# Side-chain replacements in a nanobody against a sulfurtransferase

The target is a sulfurtransferase.

Target sequence: MAIEANGKTFETDEEGYLVNLSEWEPAVAEVMAKEDDLELTDEHWDIINFLREYYEEYQIAPAVRVLTKAVGKKLGKEKGNSKYLYALFPYGPGKQACRFAGLPKPTGCI

Starting nanobody: QVQLQESGGGLVQAGGSLRLSCAASGNISLSFEMGWYRQAPGKEREFVAAITSIGRIKYADSVKGRFTISRDNAKNTVYLQMNSLKPEDTAVYYCASDYGRYWGQGTQVTVSS

Backbone model:
């Protein structure tokens, strides 16, 4: 499968994750979000940027429980909670946000 | 929205040094990545260096050992110290943030032989 962004084609797997993670650019996240009927706000990008920084450091895509705690430590308790994250990513803040961020599918998560 | 302003470009002889600065303003995220790209005439824009909010740094192979990226989080400013400059480093240098989500207007660096 594939998505089109910035005049480029990006290969995705059956679940919509990028095949070549190194090819990710911000426009990919915008296209994926539009396919989910979401418009990305600065608050979404705070989480997406956090996820990319997290993956650069630990080489693992965090599941929602780990993401929630890590967001709380970095961005504060008002953002590091399930209600906040599900409001931004209603189809699953682990799966949906990692997909938008060009990370692999989170392990052990739903 | 983020705005990026570069400064510090100019003309320098080969073997010389320059220091570029880029100040960010607007809605700055706490995971704000900043970096430098460059584009020589007739070439594609290429990655130079980047630094994350936690200080993780990456360099292009062509500049390792000669260029040093750093940031001042209190000023939301990133710096690129360019030493041992070569004519091949001649380009417009662009500040970018959040993996290319935001871009500055660029500053010219010209290295004469």
């Amino acid at each position: 499968m594939a998505i089109e962004a910035n005049g480029k084609t990006f290969e995705t797997d059956e679940e919509g994750y990028l095949v070549n993670l190194s090819e990710w650019e911000p426009a990919v996240a915008e296209v994926m979000a539009k396919e989910d009927d979401l418009e990305l706000t600065d608050e979404h990008w705070d989480i997406i940027n956090f996820l990319r920084e997290y993956y650069e450091e630990y080489q693992i895509a965090p599941a929602v429980r780990v993401l929630t705690k890590a967001v709380g430590k970095k961005l504060g308790k008002e953002k590091g909670n399930s209600k906040y994250l599900y409001a931004l990513f209603p189809y699953g803040p682990g799966k949906q946000a990692c997909r938008f961020a060009g990370l692999p599918k989170p392990t052990g998560c739903i | 929205q983020v705005q990026l302003q570069e400064s510090g470009g100019g003309l320098v002889q080969a073997g010389g040094s320059l220091r570029l600065s880029c100040a960010a303003s607007g809605n700055i995220s706490l995971s704000f990545e900043m970096g430098w790209y460059r584009q020589a005439p007739g070439k594609e824009r290429e990655f130079v260096a980047a630094i994350t909010s936690i200080g993780r740094i990456k360099y292009a192979d062509s500049v390792k050992g000669r260029f040093t990226i750093s940031r001042d989080n209190a000023k939301n400013t990133v710096y690129l110290q360019m030493n041992s400059l070569k004519p091949e480093d001649t380009a417009v240098y662009y500040c970018a943030s959040d993996y290319g989500r935001y871009w500055g207007q660029g500053t010219q660096v010209t290295v004469s032989s």

All structures and outcomes here are computed predictions, untested by experiment.

## CDR2 and the target helix around E53

The first round makes the replacement S53K in the nanobody, whose residues are numbered sequentially. The serine hydrogen-bonds to target E53 and K74, and its backbone also bonds to that glutamate. Computed binding goes down sharply, and the starting design remains the incumbent. The variant has no reliable pose, perhaps because lysine is too long here and brings a positive charge near target K74.

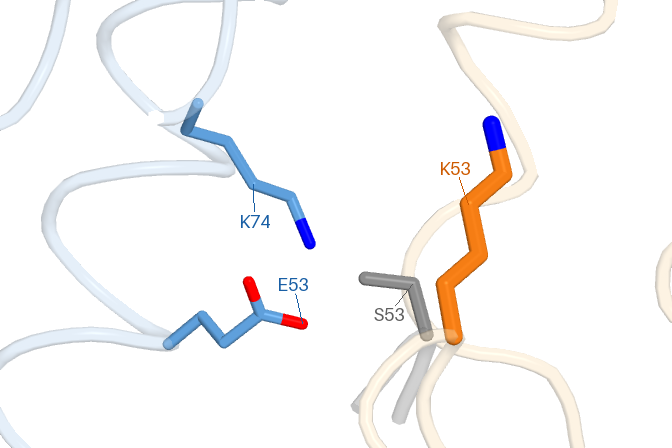
S53K overlaid on the incumbent's pose near target E53 and K74, with the old side chain gray, the new one orange and target residues blue. Only one of the repeated predictions is pictured each time, with dashes for its possible hydrogen bonds; some don't hold up in repeat predictions, and the text doesn't count them.

Next comes T52H, at a binder threonine that rests against target E53. Computed binding goes up, making this the incumbent. The histidine hydrogen-bonds to target E53 and touches both it and E56. Binder R56 gains a salt bridge to target E56 and binder Y99 a hydrogen bond to target E53, although a few contacts lapse, including the bond to target K74. The polar ring probably spans the two glutamates better than threonine can.

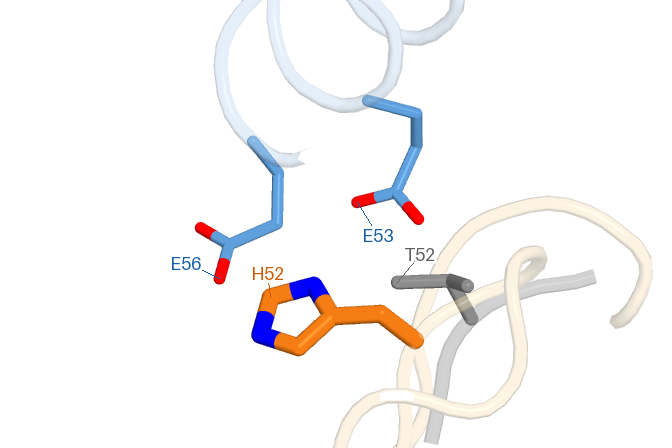
T52H beside target E53 and E56.

H52S then exchanges that ring, with its contacts to both glutamates, for a small hydroxyl side chain. Computed binding goes down, so histidine stays. Serine only grazes target E53, and the salt bridge from binder R56 disappears. With serine and threonine both trailing histidine, reach seems to matter here.

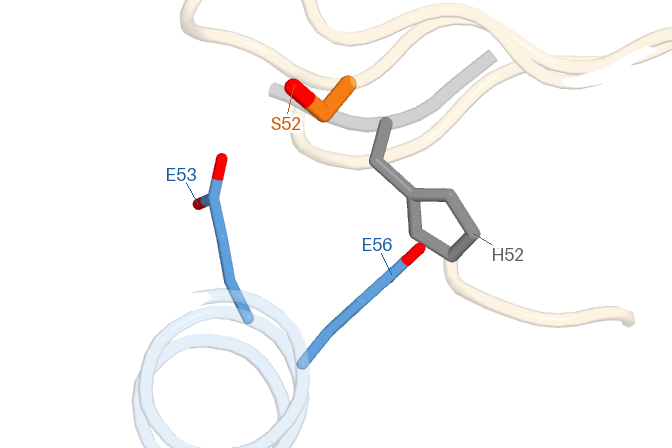
H52S with target E53 and E56.

## CDR1 and the base of CDR3

E33L alters a CDR1 glutamate that makes only glancing contact with target E53. Computed binding goes down steeply, and no convincing complex emerges. Removing an acid near an acidic surface might seem helpful, and the contacts do not explain the loss.

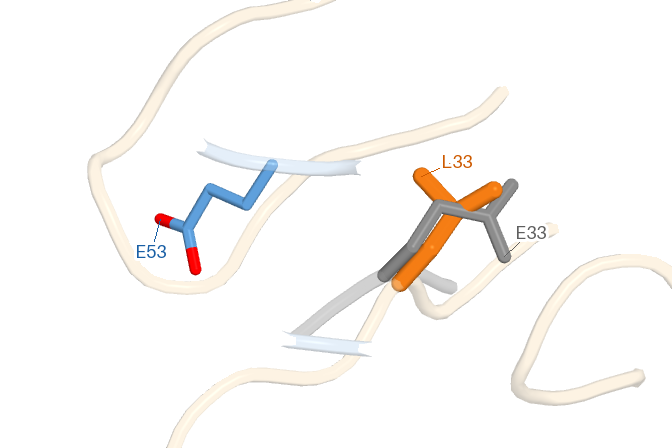
E33L near target E53.

In CDR3, R101I replaces an arginine that lies against target P26 and W45 and forms a salt bridge with D42. Computed binding goes far down, leaving the nanobody's placement uncertain. Isoleucine is nonpolar like the arginine's stem, but the missing length and charge probably matter.

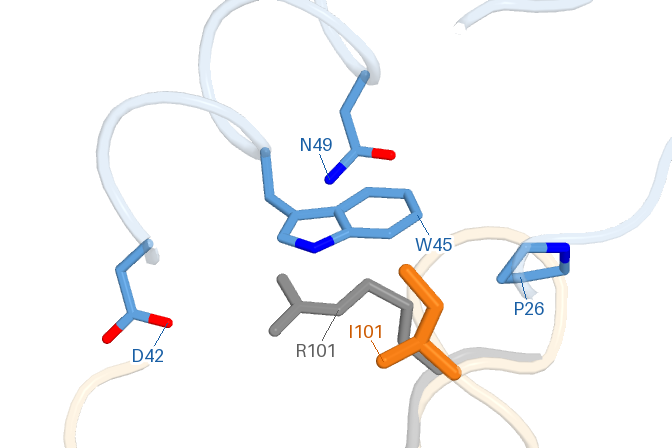
R101I overlaid on the incumbent's pose among target P26, D42, W45 and N49.

Back in CDR1, F32N changes a phenylalanine with no persistent target contact. Computed binding is essentially unchanged, and the incumbent stands. Asparagine finds no steady partner either, which suggests that neither residue contributes much.

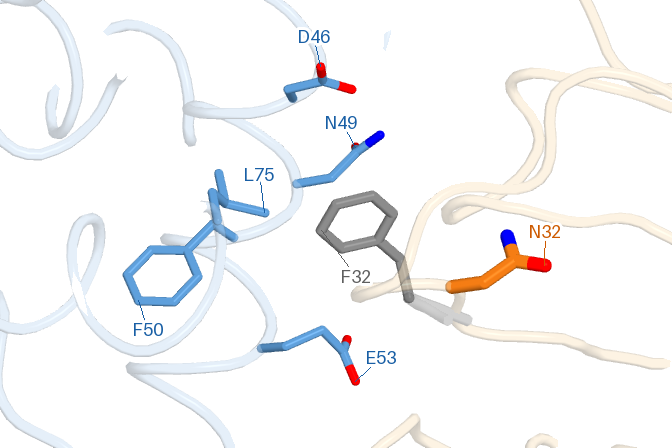
F32N with target D46, N49, F50, E53 and L75.

The next round tries F32W at the same unengaged phenylalanine. Computed binding goes up, and W32 joins H52 in the incumbent. The tryptophan lies across target D46, N49, F50, E53 and K74, while binder D98 stops leaning on target N49. The larger indole apparently reaches a helical surface that phenylalanine and asparagine cannot hold.

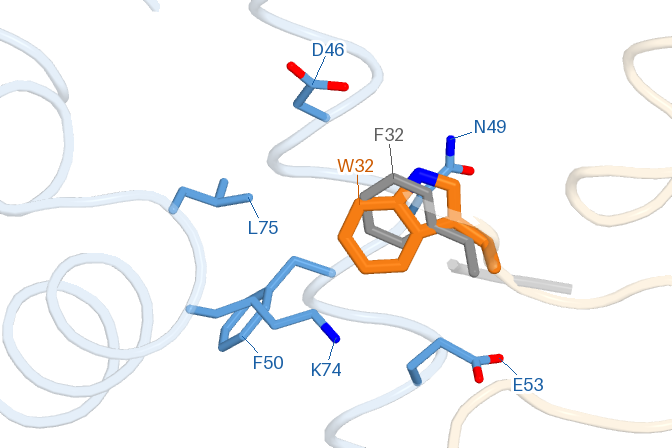
F32W with target D46, N49, F50, E53, K74 and L75.

E33R reverses the charge of the neighboring binder glutamate, which still only brushes target E53. Computed binding goes down by a wide margin. The arginine's backbone bonds to target E53 and other hydrogen bonds appear, but binder I54 loses its contact with target E57, binder K58 its salt bridge and binder Y99 its hydrogen bond. Since leucine also fares badly, the glutamate may help organize the nanobody's own loops.

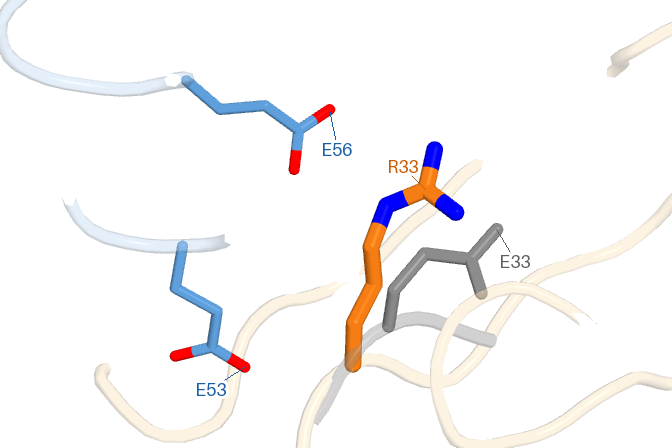
E33R near target E53 and E56.

## CDR3 beside target W24 and P26

Y99D replaces a binder tyrosine that sits against target W24, R52 and E53 and hydrogen-bonds to that glutamate. Computed binding goes down heavily, with no dependable pose. Aspartate could in principle pair with target R52, but it probably sacrifices too much ring surface while adding charge near target E53.

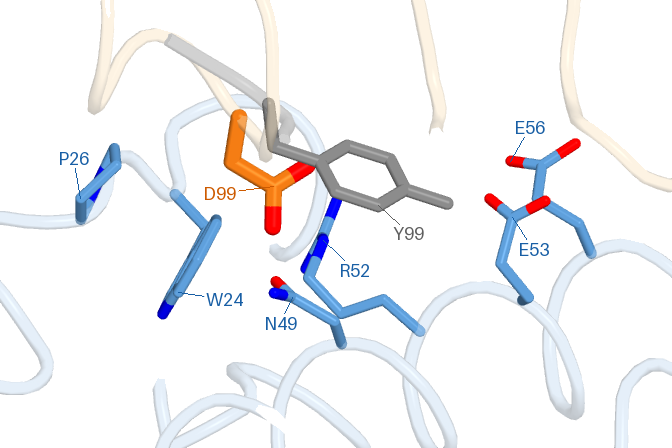
Y99D overlaid on the incumbent's pose, with target residues including W24, R52 and E53.

One position along, G100V adds a branched side chain to a binder glycine that scarcely meets target P26. Computed binding goes down sharply, and the variant cannot be placed reliably. Valine may crowd the loop or restrict its backbone.

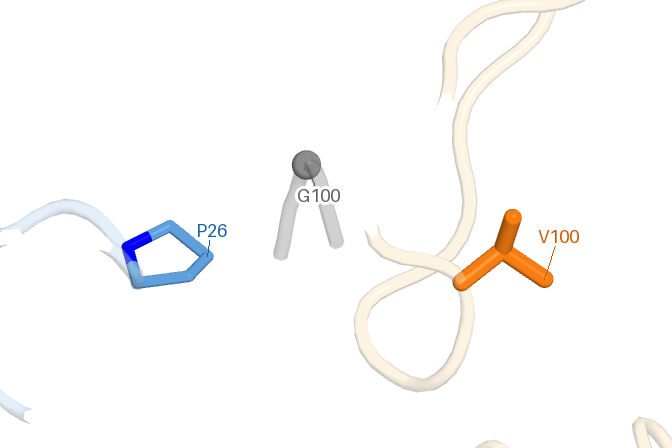
G100V overlaid on the incumbent's pose near target P26.

G100S puts a smaller, polar residue in the same spot beside target P26. Again computed binding goes far down and the pose is uncertain. That even serine is costly suggests the loop needs a conformation, or a tight fit, available to glycine.

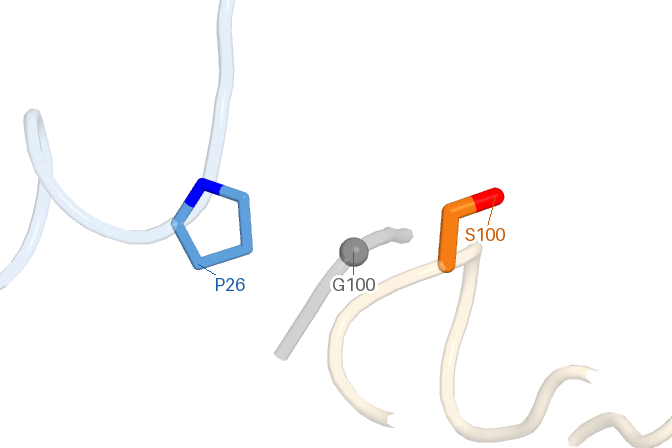
G100S beside target P26.

With G100I, the glycine skimming target P26 becomes a larger hydrophobic residue. Computed binding goes down steeply here too. No trustworthy complex is predicted, and isoleucine, branched like valine, probably meets the same constraint.

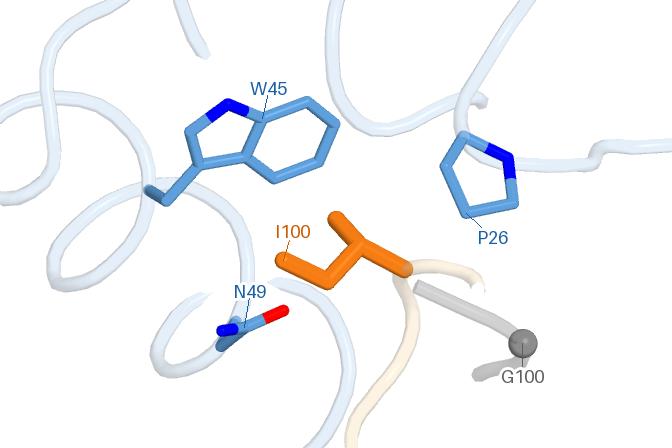
G100I overlaid on the incumbent's pose with target P26, W45 and N49.

## CDR2 at target E56

R56A trims a binder arginine that lies along target E56 and hydrogen-bonds to its backbone. Computed binding goes down, so arginine is retained. Alanine makes no lasting contact, although binder K58 now settles against target E56. That lysine may partly compensate, which would explain why the loss is smaller than at binder R101.

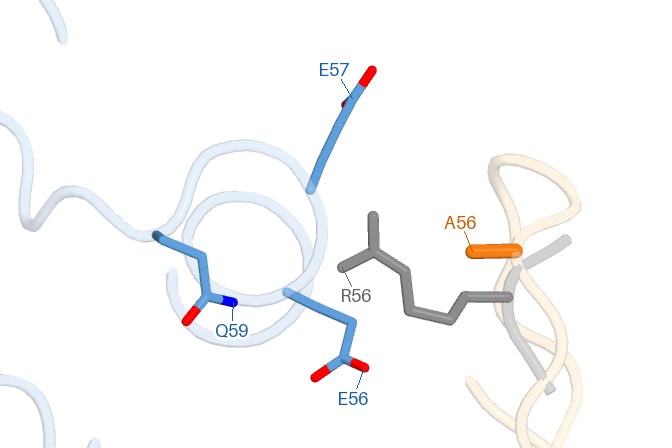
R56A near target E56, E57 and Q59.

## CDR3 between the target's loop and helix

Y99W enlarges the binder ring that touches target W24, R52 and E53, and removes its hydroxyl. Computed binding goes up substantially, giving a new incumbent. Tryptophan keeps those neighbors and adds target N49, though the tyrosine's hydrogen bond to target E53 is gone. Binder D98 now bonds to target N49, and the backbone of binder E33 to target E53. Together with the aspartate result, this suggests that broad aromatic packing matters most here.

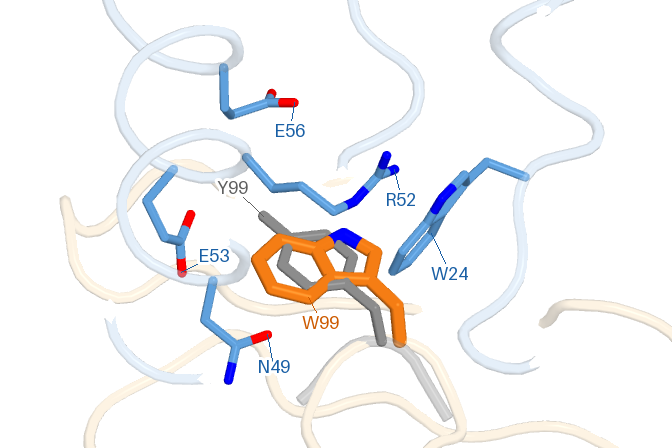
Y99W among target W24, N49, R52, E53 and E56.

On this background, G100F places another ring next door, where glycine lightly touches target P26. Computed binding goes down sharply, without a credible pose. Small, branched and aromatic replacements all behave alike, strengthening the inference that the loop's shape depends on glycine.

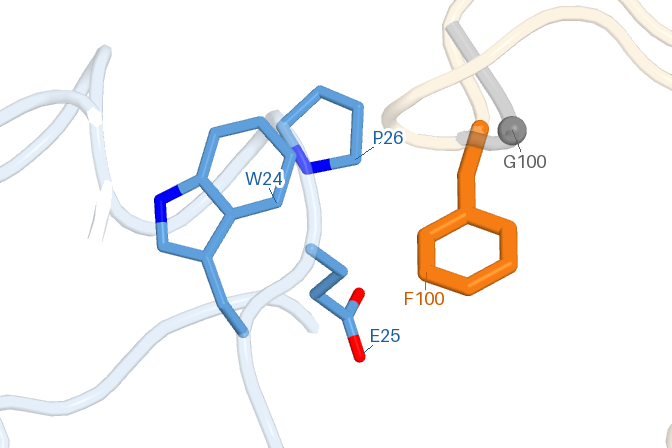
G100F overlaid on the incumbent's pose near target W24, E25 and P26.

R101V shortens the binder arginine that still covers target P26 and W45 and pairs with D42. Computed binding goes far down, and the incumbent is kept. As with isoleucine, no secure placement is found, probably because a short, neutral branch cannot supply both the packing and the salt bridge.

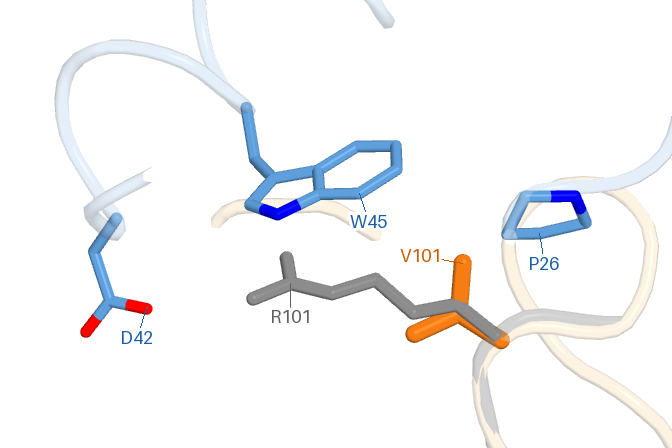
R101V overlaid on the incumbent's pose with target P26, D42 and W45.

## The whole interface

The best design overall carries F32W, T52H and Y99W. Its computed binding is far above that of the starting nanobody, and its interface is predicted with confidence.

Final nanobody: QVQLQESGGGLVQAGGSLRLSCAASGNISLSWEMGWYRQAPGKEREFVAAIHSIGRIKYADSVKGRFTISRDNAKNTVYLQMNSLKPEDTAVYYCASDWGRYWGQGTQVTVSS

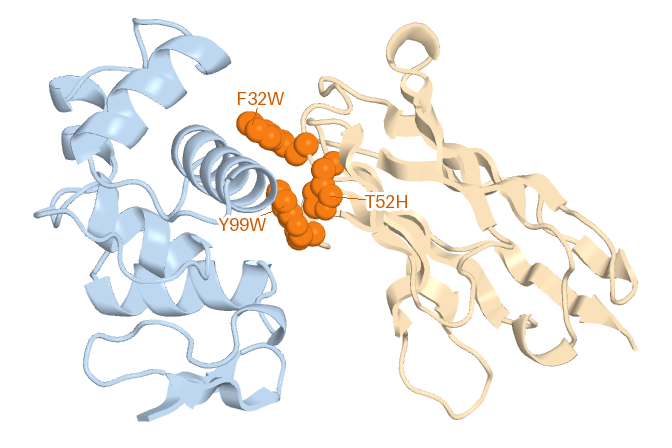
The final complex, with the target pale blue, the binder pale orange and side chains that differ from the start as orange spheres.

## What this target wants from a binder

The predictions favor large aromatic rings against the target helix bearing N49 and E53. In the final model, binder W32 covers target D46, N49, F50 and E53, while binder W99 links that helix to the target loop residue W24.

Around those rings, they favor hydrogen-bond donors and positive charges that reach particular acids. Histidine at binder position 52 and a small serine at 53 engage target E53, and binder R56 and K58 pair with target E56, although position 58 is never varied. Binder position 101 is best served by arginine, which lies over target P26 and W45 and reaches D42.

Positive charge is no general recipe for this acidic surface, since both S53K and E33R send computed binding far down. The predictions also argue against an acid at binder position 99, very small residues at 52 and 56, and short hydrophobic ones at 101. They favor leaving binder E33 and G100 alone: both make little contact with the target, yet every replacement tried carries a large predicted cost.